# Designing a minibinder against methylated-DNA--[protein]-cysteine S-methyltransferase

Methylated-DNA--[protein]-cysteine S-methyltransferase repairs DNA by moving an alkyl group from a damaged guanine onto one of its own cysteines. The site considered here comprised the start of a helix near its N-terminus and a neighboring loop bearing an arginine.

Target sequence: MSDVPEGTPFQMAVWAELLRIPRGEVRTYTQIAAAIGRPNATRAVANACGANPDAPRVPCHRVVRSDGGLGGYSGPGGIATKRRMLREEGADID

Starting minibinder, 92 residues: QYLGYKFTLDLKKKKVRYYMLYFDKKKGEEIEIIADLNLKIEGDKAILKIIRANRKLSDNFIADIEFQASQSLKALGVDVKDVEVIPDYKIN

Folding the sequences together gives this model.
Amino acid sequence: MSDVPEGTPFQMAVWAELLRIPRGEVRTYTQIAAAIGRPNATRAVANACGANPDAPRVPCHRVVRSDGGLGGYSGPGGIATKRRMLREEGADID
Amino acid sequence: QYLGYKFTLDLKKKKVRYYMLYFDKKKGEEIEIIADLNLKIEGDKAILKIIRANRKLSDNFIADIEFQASQSLKALGVDVKDVEVIPDYKIN
């Protein structure tokens, strides 16, 4: 089991799912919500991703919007850094 | 010292309590009640109405209450498709 940061049970469920996303892959916020049994909680999932205390080890940069948008990134450098990390990982984001 | 965010659901009484468990050096293990809510099942949806809260509930707490309620109801065999917390100021 990976080291999930401490948070509310909901936050920890989200972060645990993030840790399952392989380098070079992405998931949508909607897919994460469905995976934790809360398919109607997409906005709350996005908020939990933004509250991630240990980026990029907990890879919140690997979660994107279902419409193709990257969403946000709360780490240093914002969305530009997220785009760079995904491209360096070989993710198909364009 | 924080020990966790905890949840109790009494299906018979239709009551939910969301609380923080912590350790106090003088009193030992203590709880801080964050919210008490009423549970109502309407069709395949569970509705949690806030009765009392010790603070304005952040979106984070609301999401966690909904998550833990979903987990608890599933464990009790209650078949719901959605769980929603209704904040006090939104019941009008």

The binder initially met the target mainly through its first helix, where A63, D64, F67 and Q68 gathered around the target's P9 and F10. On the flanks, binder N60 hydrogen-bonded to target Q11, while binder E66 and D82 formed salt bridges with target R38.

Each step applied one or more mutations to the best design so far. All structures and effects on binding came from a prediction model's assessment of the interface, not from measurement.

## The binder helix and its neighboring strands

Step 1 made S70E in the binder helix, where serine had only grazed target G37 and R38. Predicted affinity was far lower, and the model could not place the binder with confidence. A glutamate near an arginine looks attractive, but this one may have crowded the loop or repelled the binder's own E66, a turn away.

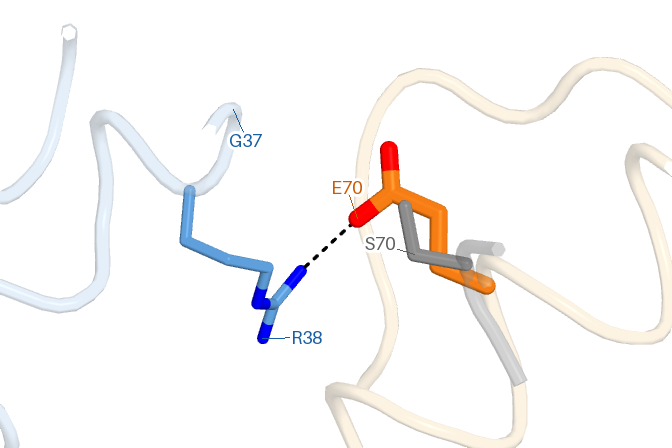
S70E beside target G37 and R38, with the old side chain in gray, the new one in orange and target residues in blue. Throughout, dashed lines are the polar contacts of just the one model drawn; the text goes by what most predictions agree on, which may be fewer bonds.

Step 2 introduced Q68R at a helix position that had rested against target P9. The variant was much less likely to bind, by the model, and had no dependable docked arrangement. Arginine's extra length and positive charge may have suited the proline surface less well than neutral glutamine.

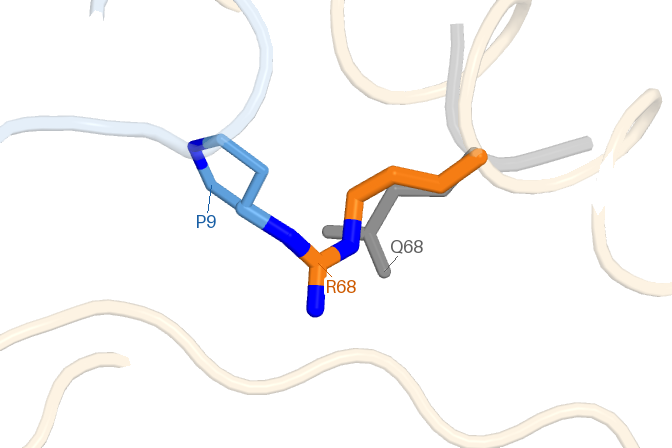
Q68R next to target P9.

Step 3 paired Y18F, in the second strand, with D64Y in the helix. Y18 had brushed target T8, whereas D64 had lain against T8, P9 and F10 and hydrogen-bonded to the F10 backbone. The pair came out far behind in the prediction, with no reliable complex. Aspartate is well suited to accepting bonds from exposed backbone amides at the start of a helix, so its loss was a plausible cause, although neither mutation was tested alone.

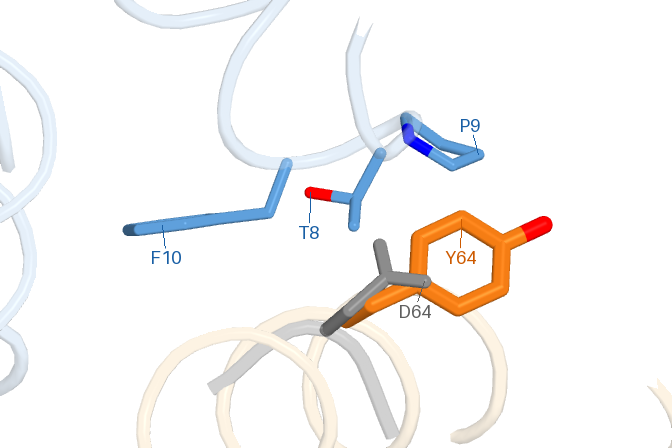
D64Y laid onto the earlier design's pose, with target T8, P9 and F10.

In step 4, A63Y and F67Y enlarged helix residues that had both touched target F10, with F67 also reaching P9, A13 and R38. Together they were predicted to impair binding severely. The binder's placement became uncertain, perhaps because this snug patch had no room for another ring or a buried hydroxyl.

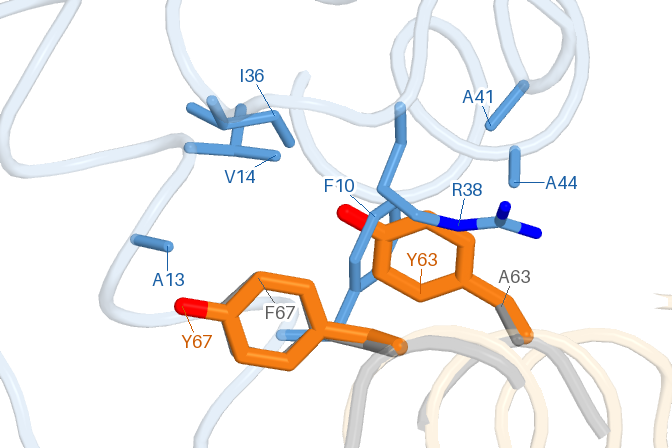
A63Y and F67Y laid onto the earlier design's pose, among target residues including F10, A13, R38 and A44.

Step 5 combined Y2R in the first strand with Y18H in the second. Y2 had made no consistent target contact, and Y18 had scarcely reached target T8. Predicted affinity fell sharply, and no convincing complex emerged. The old contacts did not explain this, though the tyrosines might have supported the binder's own sheet.

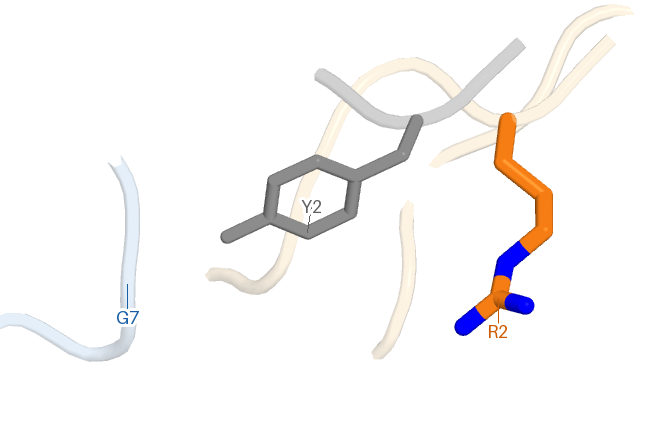
Y2R near target G7.

Step 6, E66R, reversed the charge of the helix residue that had formed a salt bridge with target R38. It was predicted to be strongly deleterious, leaving the docking unresolved. The likely reason was that an attraction had become a repulsion between arginines.

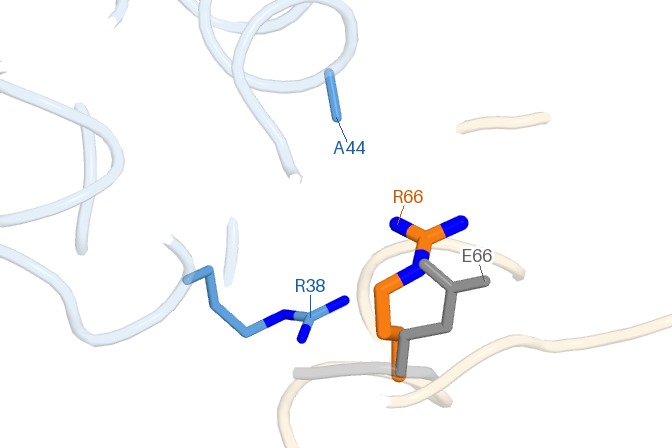
E66R laid onto the earlier design's pose, with target R38 and A44.

Step 7 brought F67Y and Q68M together. Both original helix residues had touched target P9, and F67 had also met F10, A13 and R38. The model rated this variant much less likely to bind and found no trustworthy placement. As in step 4, burying a hydroxyl may have been costly, but losing the glutamine amide could also have mattered.

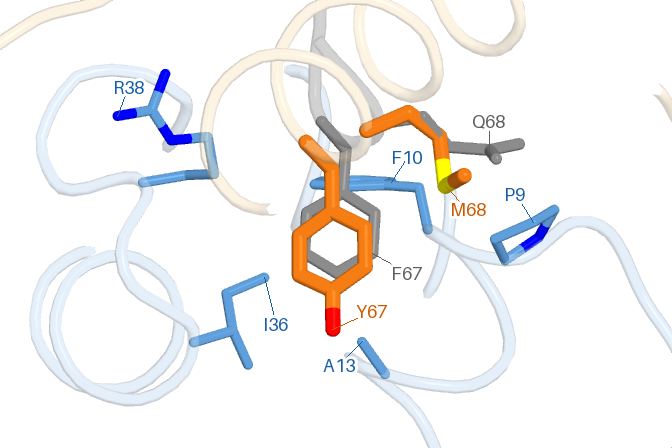
F67Y and Q68M with target P9, F10, A13, I36 and R38.

Step 8 joined N60D with Q68R in the helix, where N60 had hydrogen-bonded to target Q11 and Q68 had leaned on P9. The result was far lower predicted affinity and no well-defined complex. Q68R had done as much alone, so little could be inferred about N60D.

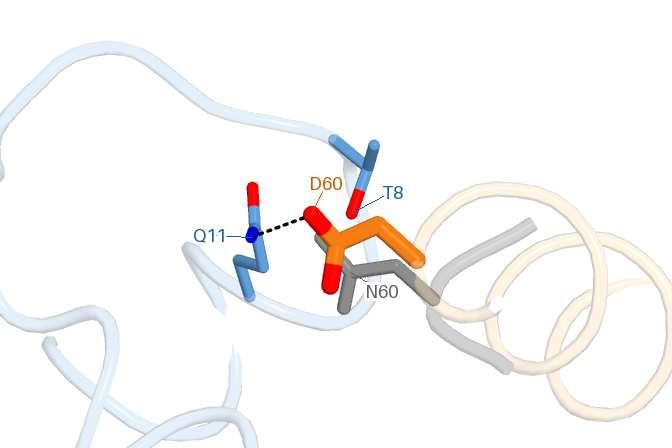
N60D near target T8 and Q11.

Step 9 made A63D, replacing a small helix side chain that had sat against target F10. This mutation was predicted to improve binding and was carried forward. The aspartate kept the F10 contact, reached target A44 and formed a salt bridge with R43, suggesting that a short acid suited this border between nonpolar and charged surface. Elsewhere, binder Y2 settled against target E6 and G7, with a backbone hydrogen bond to E6. Binder Y5 lost its contact with target T8, N60 its hydrogen bond to Q11, and F67 its contact with R38, so the benefit may have involved a broader shift.

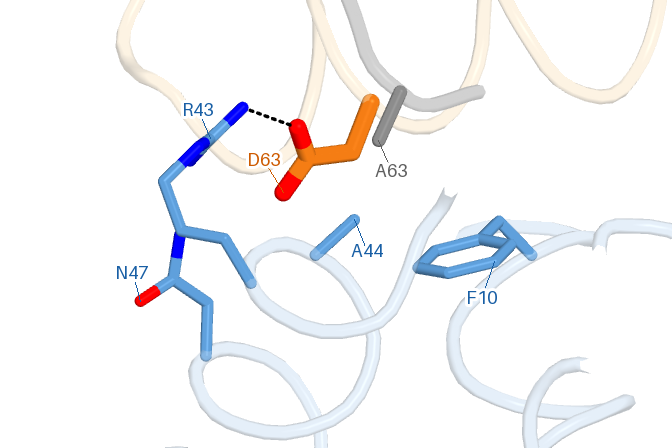
A63D with target F10, R43, A44 and N47.

## The strands at the rim

Step 10 added L3Y to the A63D design, at a first-strand position with no lasting target contact. It came out behind in the prediction. The tyrosine found no steady partner either, but binder Y2 let go of target E6 and G7, while Y5 returned to target T8 and F67 to R38. The larger ring may have repositioned the strand.

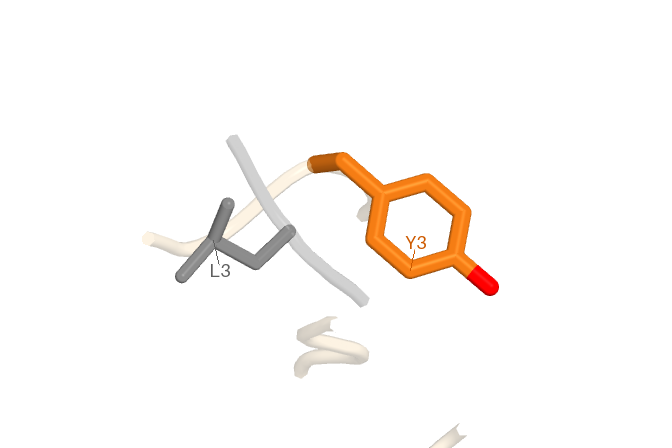
L3Y, with no target residue close enough to be drawn.

Step 11 tried Y18T and D82S, in the second and fifth strands. In the best design so far, these residues had only skimmed target T8 and N40, respectively. The combination was predicted to be highly deleterious, and the model could not settle on a complex. Such light contacts offered little explanation; disturbed packing within the binder or the loss of negative charge near target R38 were possibilities.

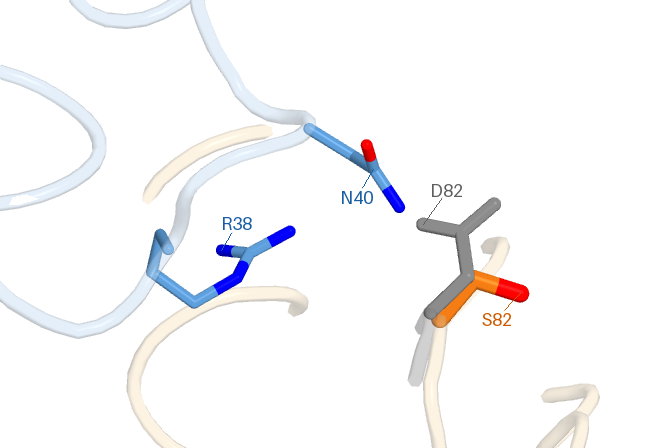
D82S laid onto the earlier design's pose, with target R38 and N40.

Step 12 combined L3Y with G4N, at adjacent first-strand positions that had both lacked steady target contacts. Predicted affinity was higher, and both mutations joined A63D in the best design so far. Neither new residue engaged the target consistently, so contacts did not explain the gain. Because L3Y alone had fallen behind, G4N made the difference in this background, perhaps by replacing a flexible glycine and steadying the strand.

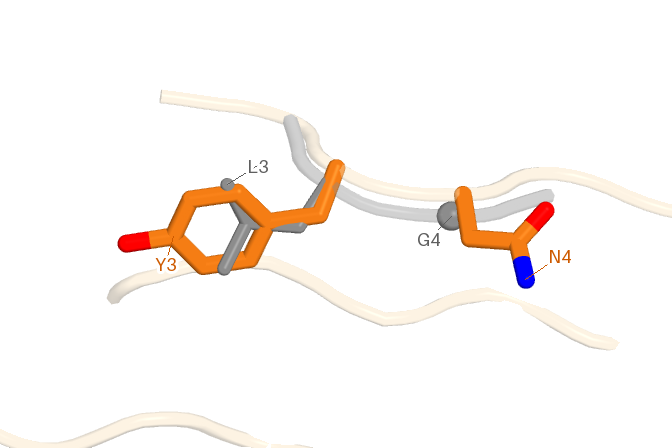
L3Y and G4N, with no target residue near enough to be shown.

Step 13 made Q1K and Y5N in the same strand, where Q1 had grazed target E6 and Y5 now rested on P9. The pair was predicted to be neutral and was not kept. Both contacts survived, and binder M20 came against target T8. The P9 contact apparently did not require an aromatic ring at binder position 5.

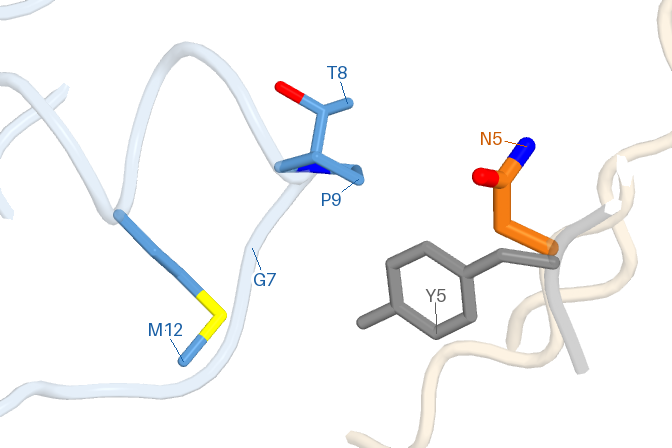
Y5N with target G7, T8, P9 and M12.

## The flanks of the helix

Step 14 introduced M20Y in the second strand and S70H in the helix. M20 had lightly touched target T8 and P9, and S70 had been just within reach of G37 and R38. Predicted affinity stayed about the same, so neither was retained. Y20 lay against target G7 and T8 and hydrogen-bonded to their backbone, while H70 met R38 and hydrogen-bonded to it. At an exposed rim, such bonds may merely replace bonds to water.

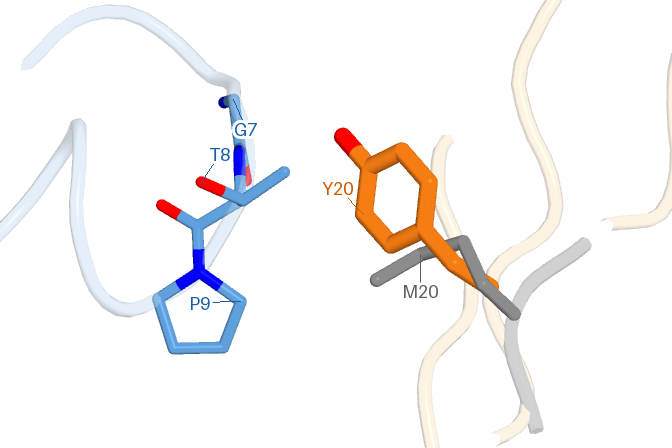
M20Y beside target G7, T8 and P9.

Step 15, D63E, lengthened the helix acid that by then touched target F10 and A44 without a steady bridge to R43. The variant was less likely to bind, by the model. Glutamate preserved those contacts and added a hydrogen bond to target N47, but fitting and ordering the longer side chain may have cost more than the bond returned.

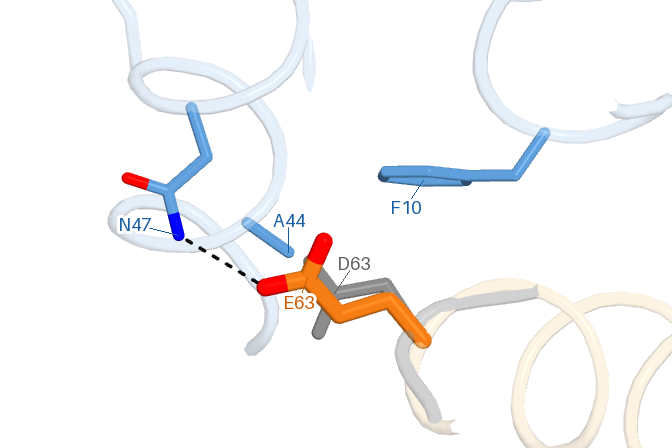
D63E with target F10, A44 and N47.

Step 16 paired Y2L in the first strand with E66D in the helix. Y2 had retained only a faint contact with target E6, while E66 had held its salt bridge to R38. The mutations were predicted to impair binding. Even so, D66 kept the bridge, L2 made a backbone hydrogen bond to target E6, and binder S70 moved against R38. A shorter acid may have strained the geometry, or the lost ring may have mattered; the effects could not be separated.

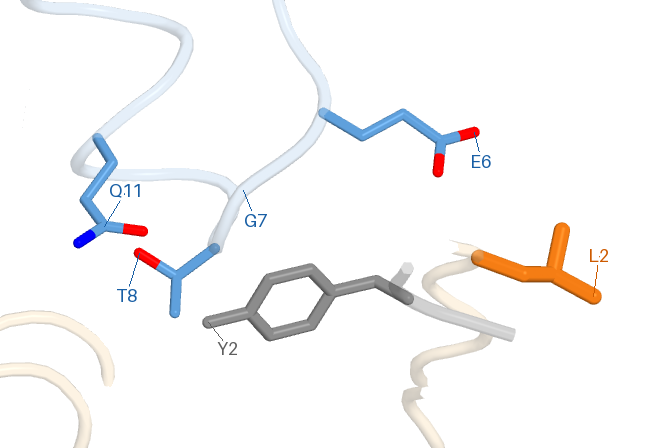
Y2L near target E6, G7, T8 and Q11.

Step 17 made N60D and D63A in the helix, where N60 had been brushing target T8 and Q11 and D63 had touched F10 and A44. The variant came out about level in the prediction and was not adopted. D60 only grazed Q11 and A63 kept just F10, while binder M20 and D82 gained contacts with target T8 and N40, respectively. The acid at position 60 may have compensated for the one removed, or D63 may have mattered less once the first strand had changed.

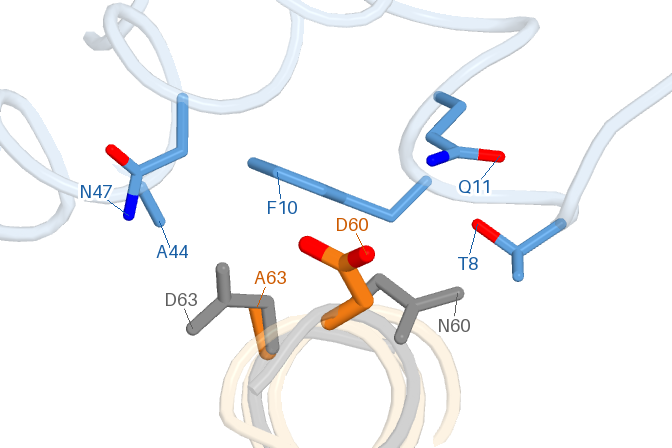
N60D and D63A with target T8, F10, Q11, A44 and N47.

Step 18 combined D63E in the helix with D82N in the fifth strand. D63 had sat against target F10 and A44, and D82 had marginally reached R38 and N40. Predicted affinity was lower. E63 again kept its contacts and hydrogen-bonded to target N47, while N82 grazed only N40. The longer acid could have accounted for the result, as in step 15, leaving the role of D82N unclear.

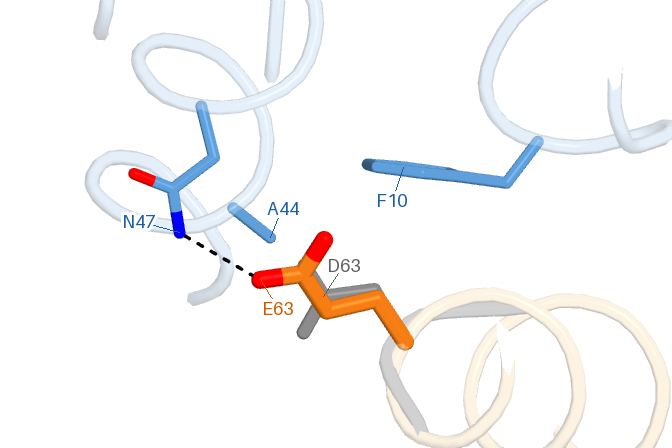
D63E alongside target F10, A44 and N47.

## The whole interface

The best design overall came from step 12 and carried L3Y, G4N and A63D. Its predicted affinity was far higher than that of the starting design, and its interface was modelled with confidence. Alongside the central helix contacts, binder F61 touched target T8, Y5 touched P9, and K81 made a backbone hydrogen bond to N40.

Final sequence: QYYNYKFTLDLKKKKVRYYMLYFDKKKGEEIEIIADLNLKIEGDKAILKIIRANRKLSDNFIDDIEFQASQSLKALGVDVKDVEVIPDYKIN

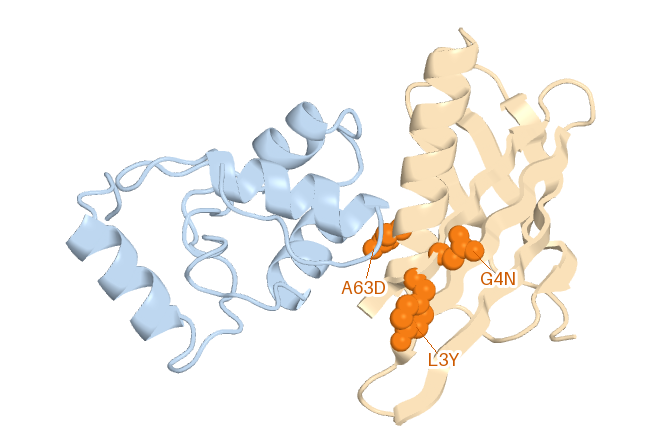
The final complex, with the target in pale blue, the binder in pale orange and side chains that differ from the start as orange spheres.

The predictions favored a binder helix fitted closely around target P9 and F10. It carried a short acid at position 64 for the F10 backbone, a nonpolar aromatic ring at 67, neutral glutamine at 68 and glutamate at 66 facing target R38. The evidence for positions 64 and 67 came from their contacts and from paired mutations only. Position 63 favored a compact side chain: aspartate did better than glutamate, and better than alanine unless compared in the later design with N60D accompanying the alanine. Away from the contact surface, tyrosine at position 3 was favored only together with asparagine at 4.

The predictions argued against arginine at binder positions 66 or 68, glutamate at 70 and added bulk at the center of the helix face. Replacing Y18 also looked risky, although it was never changed alone. Extra hydrogen bonds at the rim did not by themselves signal higher predicted affinity.